# Designing a minibinder for a cytidyltransferase-like protein

The target was a cytidyltransferase-like domain-containing protein from a marine sediment metagenome.

Target sequence: MPKFPVIVMVSGHFDPLHDGHLSYLKQAIAHGDAILCVVSSDAQLMMKKGNVNIPQRGRSNIVRLILEGMRVLNVVVVNQWDKETTLVAEALRVLKPAVFFRGGDKTIEDMPPEERQVCDELGIEIRHAVLEHDRHGARMVV

Starting binder sequence: DKAYRAFTKLYLEAMGEFIEANEDGSISEIKKIIKKYKNKVKANGMSDEQIRAIVRIAKNISDDPEDKKELKKFE

This is the structural model for those sequences.
């Protein structure tokens, strides 16, 4: 029997919520046994976007319901470790997932050095989602 | 595998409870959670290694060296 579950960490603001978030979360399921979702704090969201549409507890509850609807074992938490920053480096250090699964709009080249360093130090594998339906009206309209 | 999925579920539940308890900074609450999940692990016929994995979550979340030392006793 394996020693630990393969935990896949996903992260985001999830405000406003959109179908890209659903694609991201659905893709993450294939990368491990369970999803650990780190939802940005209200402070991080304010720092990044200048407003909060849905408070952090609401955002985490909504994401939890989405993952439950997807029938995947999950835990959803608000980021309480990364202070005065929009990063998830301290969350990675504390939570120690097997895989850090980043959004499809991101690349390894644009990864914050702090997050990369933690992943390298702890042996956390870095993977990226594939963007679906996101170029010049290529979004599927069904 | 049912046994692996059952352990994964307990592991995630414990993680969520430890994170919530850590917001208050209470090592007393964390110790209660450890005892709760040790009992659940034993009731499901799981190993001491699986218990140690759950205790390690609590240790990793704590930044206080004295709390880490105290929690190690539960391994």
């Amino acid at each position: 029997m394996p020693k630990f579950p393969v935990i896949v960490m996903v992260s985001g603001h999830f405000d406003p919520l959109h179908d890209g978030h659903l694609s991201y979360l659905k893709q993450a399921i294939a990368h491990g046994d369970a999803i650990l979702c780190v939802v940005s704090s209200d402070a991080q969201l304010m720092m990044k976007k200048g407003n909060v549409n849905i408070p952090q507890r609401g955002r985490s509850n909504i994401v939890r319901l989405i993952l439950e609807g997807m029938r995947v074992l999950n835990v959803v938490v608000v980021n309480q470790w990364d202070k005065e920053t929009t990063l998830v480096a301290e969350a990675l250090r504390v939570l120690k997932p097997a895989v850090f699964f980043r959004g499809g709009d991101k690349t390894i080249e644009d990864m914050p050095p702090e997050e990369r360093q933690v992943c390298d130090e702890l042996g956390i594998e870095i993977r990226h989602a594939v963007l679906e339906h996101d170029r010049h009206g290529a979004r599927m309209v069904v | 595998d049912k046994a692996y999925r059952a352990f994964t579920k307990l592991y995630l539940e414990a993680m969520g409870e430890f994170i919530e308890a850590n917001e208050d900074g209470s090592i007393s609450e964390i110790k209660k959670i450890i005892k709760k999940y040790k009992n659940k692990v034993k009731a499901n016929g799981m190993s001491d290694e699986q218990i140690r994995a759950i205790v390690r979550i609590a240790k990793n979340i704590s930044d206080d060296p004295e709390d880490k030392k105290e929690l190690k006793k539960f391994e």

Every complex described here was a computed model, and every binding outcome was predicted rather than measured.

## Helix 3 and the target's N-terminus

The first change, A53G, removed a methyl group in binder helix 3 that had rested against target Phe4. The variant was expected to be a stronger binder than the starting design and became the current lead. Gly53 hardly reached target Phe4, but binder Glu49 now packed against that ring and target Pro2, while binder Glu23 lost its hydrogen bond to target Gln80. The smaller residue may have let the helix settle differently against the target's N-terminus.

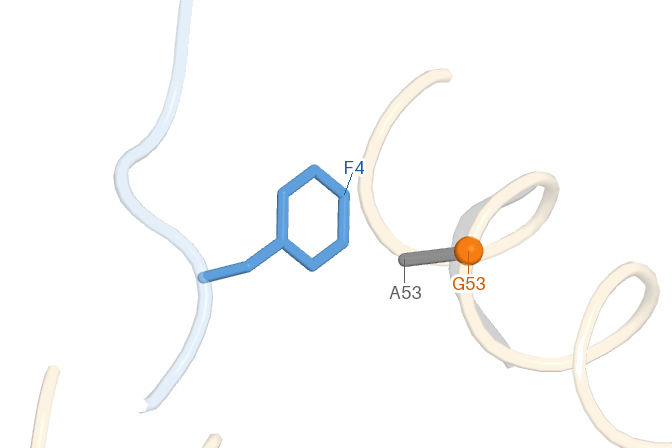
A53G beside target Phe4, with the old side chain in gray, the new residue in orange and the target in blue. Here and below, any dashes link polar atoms that lie close in one sampled model; some don't hold up in repeat predictions, and the text doesn't count them.

Q50Y replaced a helix 3 glutamine that lay against target Pro2. A weaker binder was expected, and the change was dropped. Tyr50 kept the proline contact, but binder Glu49 lost its packing on target Phe4, suggesting that the bulky ring disturbed its neighbor's fit.

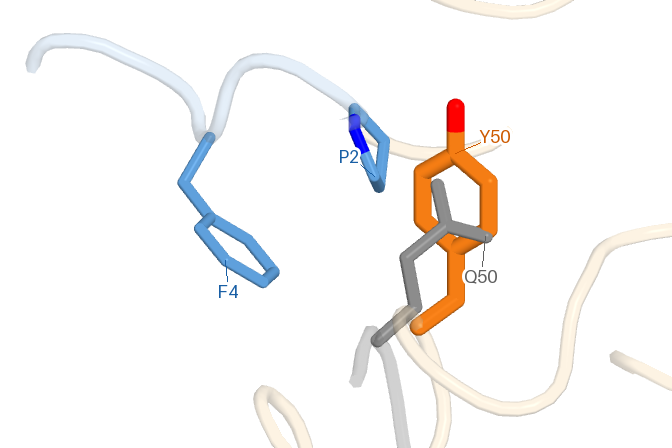
Q50Y with target Pro2 and Phe4.

## Along helix 1

E23A shortened a binder glutamate that only grazed target Gln80. Predicted binding was about the same, so the current lead stood. Ala23 also made little contact, and the carboxylate appeared dispensable.

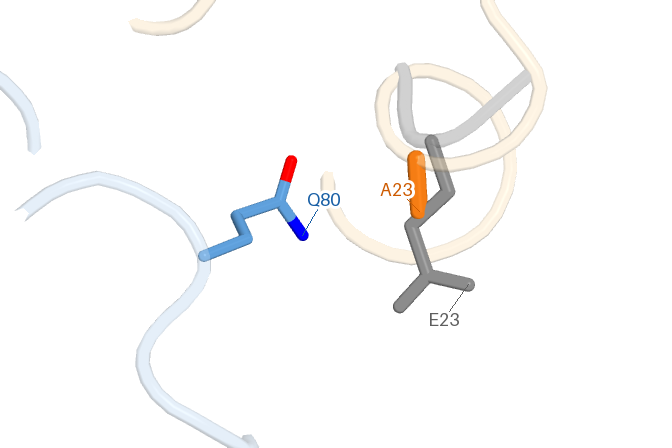
E23A near target Gln80.

The next variant combined L12R and Q50E. Binder Leu12 had nestled among target Ala34, Leu73, Asn74 and Val75, while binder Gln50 touched target Pro2. This variant was expected to be a far weaker binder and was discarded. It could not be placed reliably on the target. Burying a charge in a largely nonpolar patch was a plausible cause, although the two changes were not separated.

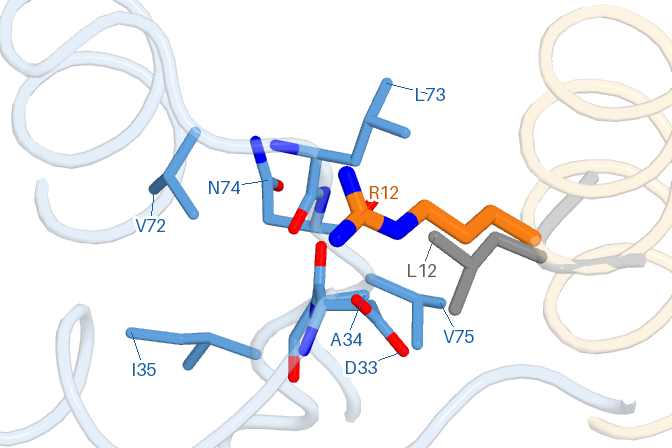
L12R laid onto the earlier design's pose, with target residues including Ala34, Leu73, Asn74 and Val75.

R5I and T8V were made together. Binder Arg5 had brushed target Leu73, and binder Thr8 had packed against target Pro5 and Leu73. The pair was expected to leave binding essentially unchanged and was not kept. Val8 preserved the contacts of the similarly shaped threonine, whereas Ile5 made no lasting contact. Binder Tyr4 lost its packing and hydrogen bond with target Phe4, and binder Phe7 lost contact with target Pro5, without evident net cost.

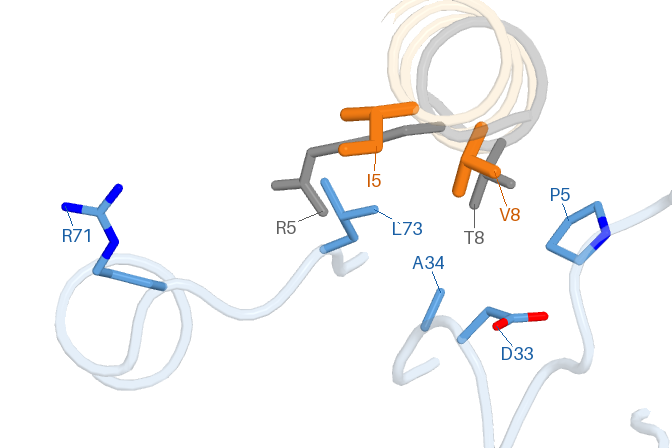
T8V and R5I, with target residues including Pro5 and Leu73.

## Helix 3 and the adjoining loop

N60D put a negative charge where binder Asn60 lay against target Lys96. The variant was expected to be a comparable binder, and Asn60 stayed. Asp60 kept the packing and formed a salt bridge with the lysine, perhaps offset by the cost of stripping water from both charges. Meanwhile, target Gln80 exchanged its hydrogen bonds with binder Asn22 and the Ile19 backbone for one with binder Glu23.

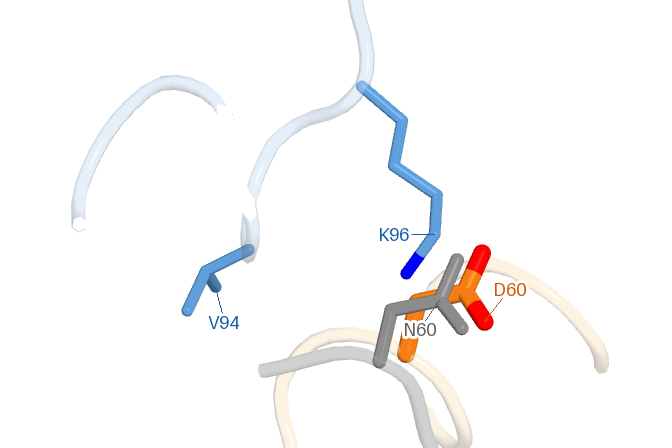
N60D with target Val94 and Lys96.

In the binder's loop, S47F replaced a serine that scarcely reached target Pro2. The result was expected to be a weaker binder and was set aside. Phe47 did pack against the proline, but binder Ile19 lost contact with target Leu95, and target Gln80 again switched hydrogen-bond partners to binder Glu23. The local gain may have come at the expense of fit elsewhere.

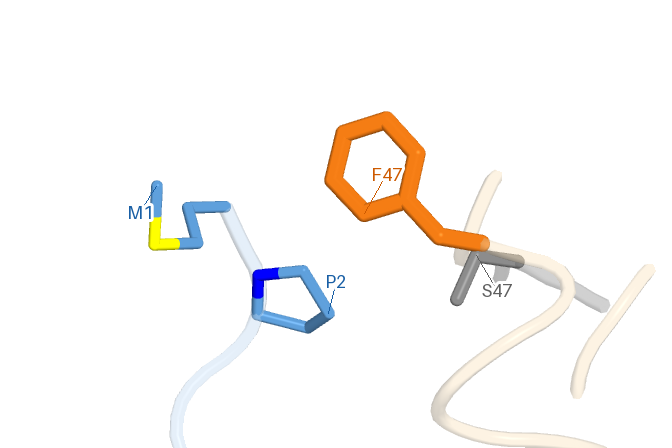
S47F beside target Met1 and Pro2.

## The aromatic cluster and the polar contacts

Y4F removed the hydroxyl from binder Tyr4 in helix 1. That residue had packed against target Lys3, Phe4 and Asp33, and had hydrogen-bonded to Asp33 and the target's Phe4 backbone. The variant was expected to be a stronger binder, so it became the current lead, carrying A53G and Y4F. The new ring retained the packing and also reached target Pro5, while binder Lys9 lost its packing against target Leu73. The hydrogen bonds may not have repaid the cost of taking the hydroxyl out of water, or they may have held the ring in a less favorable position.

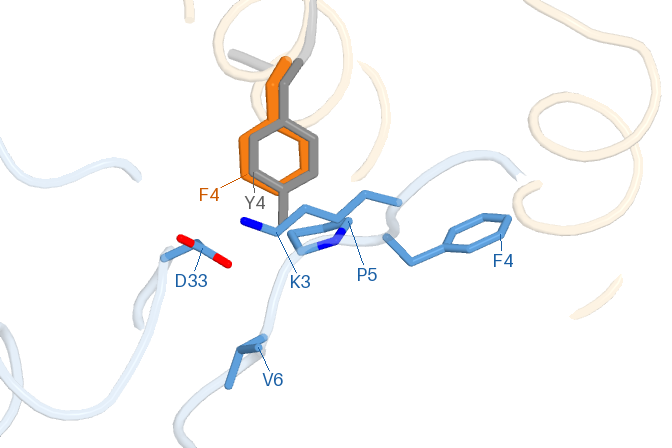
Y4F among target Lys3, Phe4, Pro5, Val6 and Asp33.

N60D was then tried on this background, where binder Asn60 still rested against target Lys96. Again, neither a stronger nor a weaker binder was expected, and the change was not adopted. The salt bridge formed as before, apparently offering little over the neutral amide.

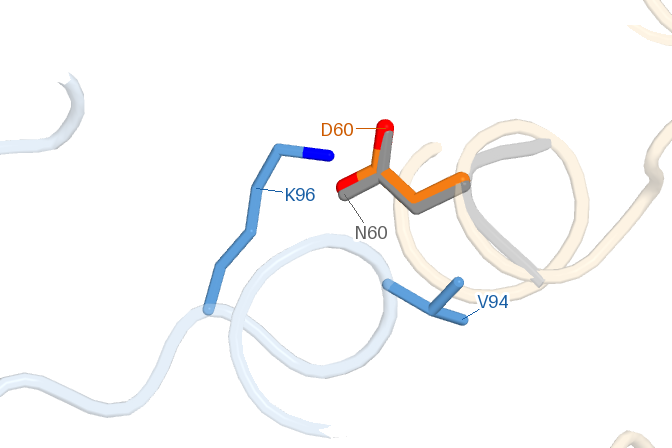
N60D alongside target Val94 and Lys96.

E23N exchanged binder Glu23, which hydrogen-bonded to target Gln80 in the current lead, for a shorter, neutral residue. The variant was expected to bind about equally well, and Glu23 was retained. Asn23 also bonded to Gln80, so this contact did not seem to require a charge.

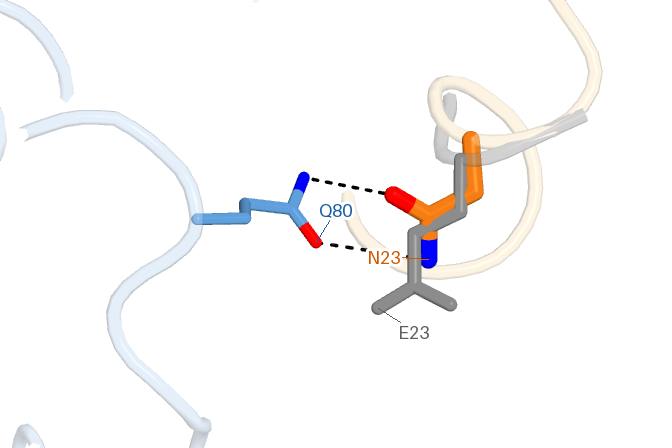
E23N next to target Gln80.

Y11R replaced a helix 1 ring that covered target Phe4, Pro5 and Ile7. This change was expected to give a weaker binder and was rejected. Arg11 still touched the first two residues but lost Ile7, while binder Lys9 regained target Leu73. A flexible, charged side chain probably matched this nonpolar surface less well than a broad ring.

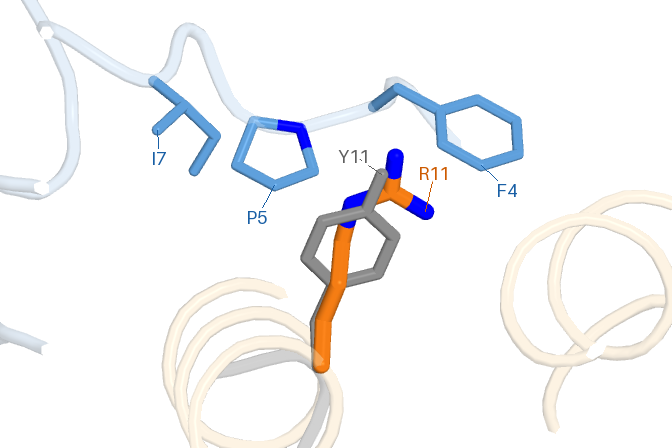
Y11R with target Phe4, Pro5 and Ile7.

F7M in helix 1 was paired with R56Q in helix 3. Binder Phe7 had leaned on target Phe4 and Pro5, whereas binder Arg56 only skimmed target Phe4. A far weaker binder was expected, and neither change was kept. Neither Met7 nor Gln56 held a persistent contact with the target. Loss of the aromatic packing seemed the likelier cause, but a contribution from R56Q could not be excluded.

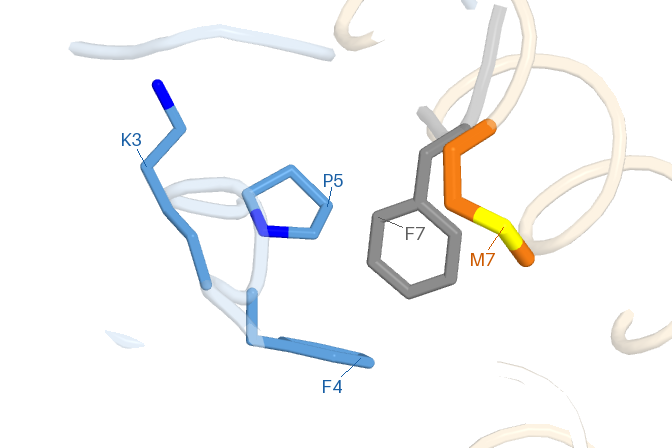
F7M near target Lys3, Phe4 and Pro5.

## The nonpolar face of helix 1 and its surroundings

L12Q placed a polar amide where binder Leu12 met target Ala34, Leu73, Asn74 and Val75. The variant was expected to be a much weaker binder, so leucine remained. Gln12 hydrogen-bonded to the target's Asn74 backbone and touched Val75, but lost the other packing, and binder Arg5 lost contact with target Leu73. This single change suggested that the site needed nonpolar bulk, consistent with the earlier variant containing L12R.

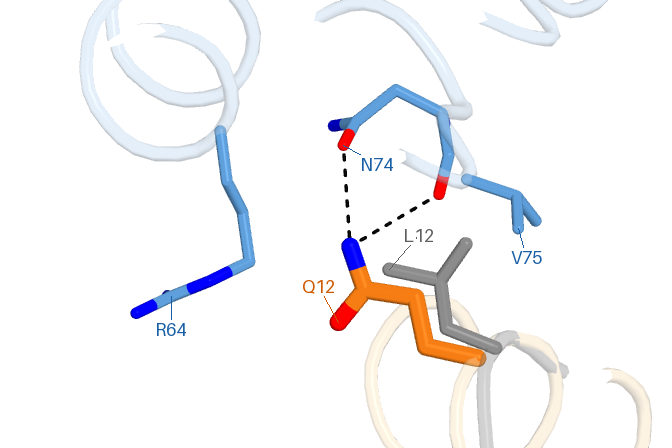
L12Q with target Arg64, Asn74 and Val75, the old binder laid onto the new pose.

F4I substituted a branched side chain for the binder ring lying against target Lys3, Phe4, Pro5 and Asp33. The expectation was a weaker binder, and the current lead was unchanged. Ile4 made only a glancing contact with target Lys3. Hydrophobicity alone appeared insufficient without the reach and flat surface of a ring.

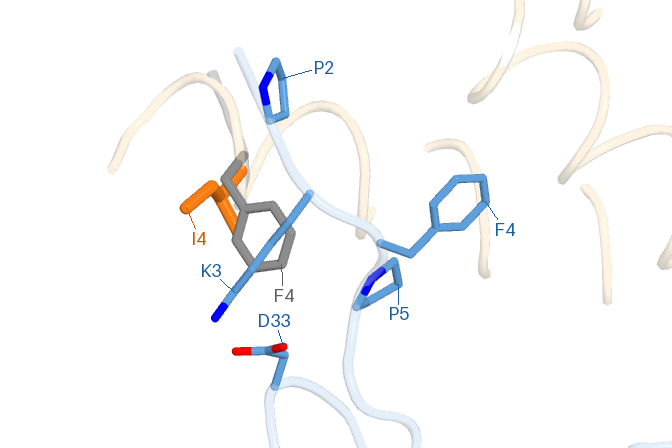
F4I among target Pro2, Lys3, Phe4, Pro5 and Asp33.

F4Y and Y11F restored one hydroxyl and removed another. Binder Phe4 had contacted target Lys3, Phe4, Pro5 and Asp33, and binder Tyr11 had covered target Phe4, Pro5 and Ile7. Together the changes were expected to make a weaker binder and were dropped. Both rings kept their packing, Tyr4 recovered its hydrogen bonds, and binder Lys9 regained target Leu73. Reversing the favorable Y4F change could have explained the result, leaving the effect of Y11F uncertain.

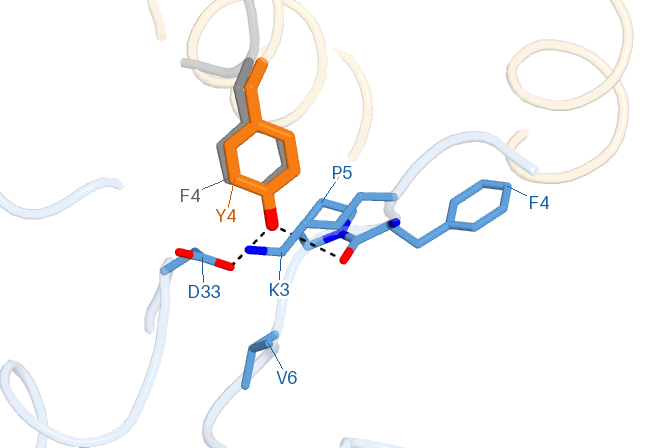
F4Y with target Lys3, Phe4, Pro5, Val6 and Asp33.

K9Y was combined with Q50M in helix 3. Binder Lys9 had only brushed target Leu73, and binder Gln50 had rested on target Pro2. The variant was expected to be a weaker binder and was not pursued. Each new residue kept its predecessor's contact, but binder Leu12 lost its packing against target Val75. That disturbance may have mattered, though it could not be assigned to either change.

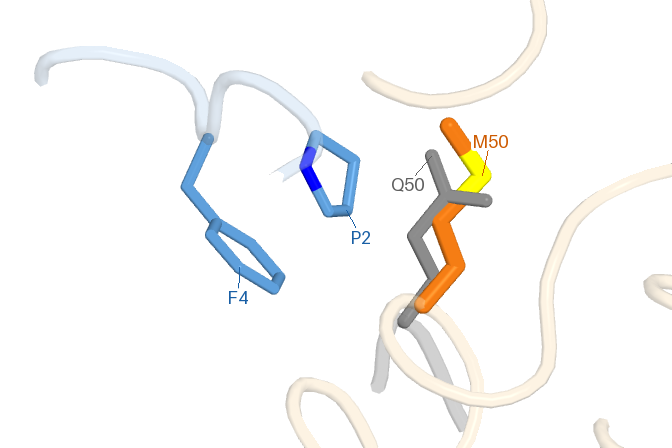
Q50M beside target Pro2 and Phe4.

R5Q shortened a binder arginine that packed against target Leu73 in the current lead. A binder of similar strength was expected, and Arg5 stayed. Gln5 scarcely reached the leucine, suggesting, as had the variant containing R5I, that this contact contributed little.

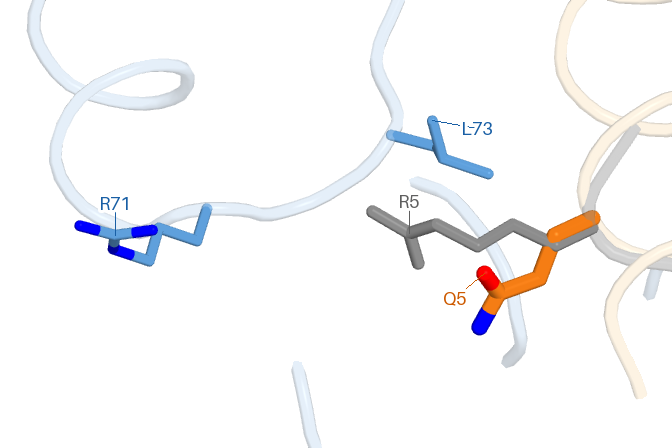
R5Q near target Arg71 and Leu73.

E13Q and I19V both altered helix 1. Binder Glu13 had no stable target contact, while binder Ile19 packed against target Val77, Trp81 and Leu95. The variant was expected to be a stronger binder and became the current lead. Gln13 likewise made no lasting contact. Val19 kept target Val77 and Trp81, gave up Leu95, and hydrogen-bonded through its backbone to target Gln80. Binder Ile61 shifted from target Val94 to Leu95. The smaller valine may have allowed a closer fit, but removing the charge at position 13 could also have helped.

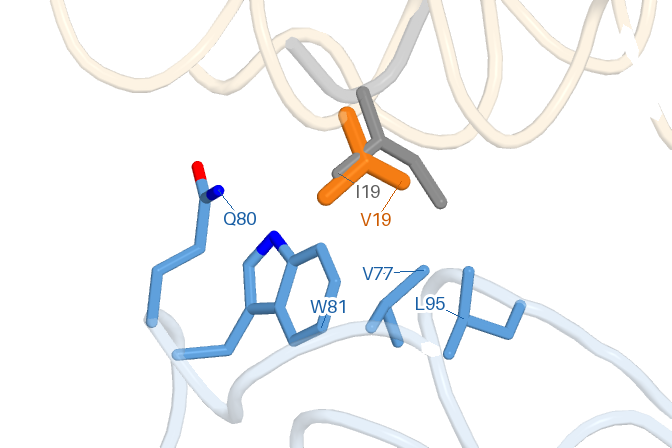
I19V with target Val77, Gln80, Trp81 and Leu95.

## The whole interface

The best design carried Y4F, E13Q, I19V and A53G. It was expected to be a far stronger binder than the starting design, and its interface was modeled with confidence.

Final binder sequence: DKAFRAFTKLYLQAMGEFVEANEDGSISEIKKIIKKYKNKVKANGMSDEQIRGIVRIAKNISDDPEDKKELKKFE

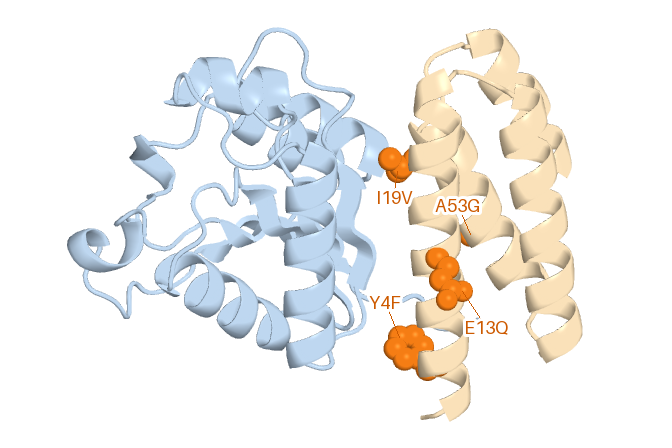
The final complex, with the target in pale blue, the binder in pale orange and side chains that differ from the start as orange spheres.

The predictions favored a largely nonpolar face on binder helix 1. Aromatic rings at binder positions 4, 7 and 11 gathered around target Phe4 and Pro5. Phenylalanine was preferred to tyrosine or isoleucine at position 4, and tyrosine to arginine at position 11, while the case for Phe7 rested on a paired change. Binder position 12 favored leucine against the patch around target Ala34 and Leu73. Binder Thr8 and the unvaried Met15 extended this face, and valine at position 19, tested only alongside Gln13, met target Val77 and Trp81.

On helix 3, the predictions favored glycine at position 53, with binder Glu49 and Gln50 lying against the target's N-terminus. Positions 5, 23 and 60 tolerated the substitutions tried but gained nothing from them. The changes to avoid were polar or charged residues at position 12, loss of the helix 1 rings, and added aromatic bulk at positions 47 and 50. Against this target, preserving close nonpolar packing generally did more for predicted binding than adding a side-chain hydrogen bond or salt bridge.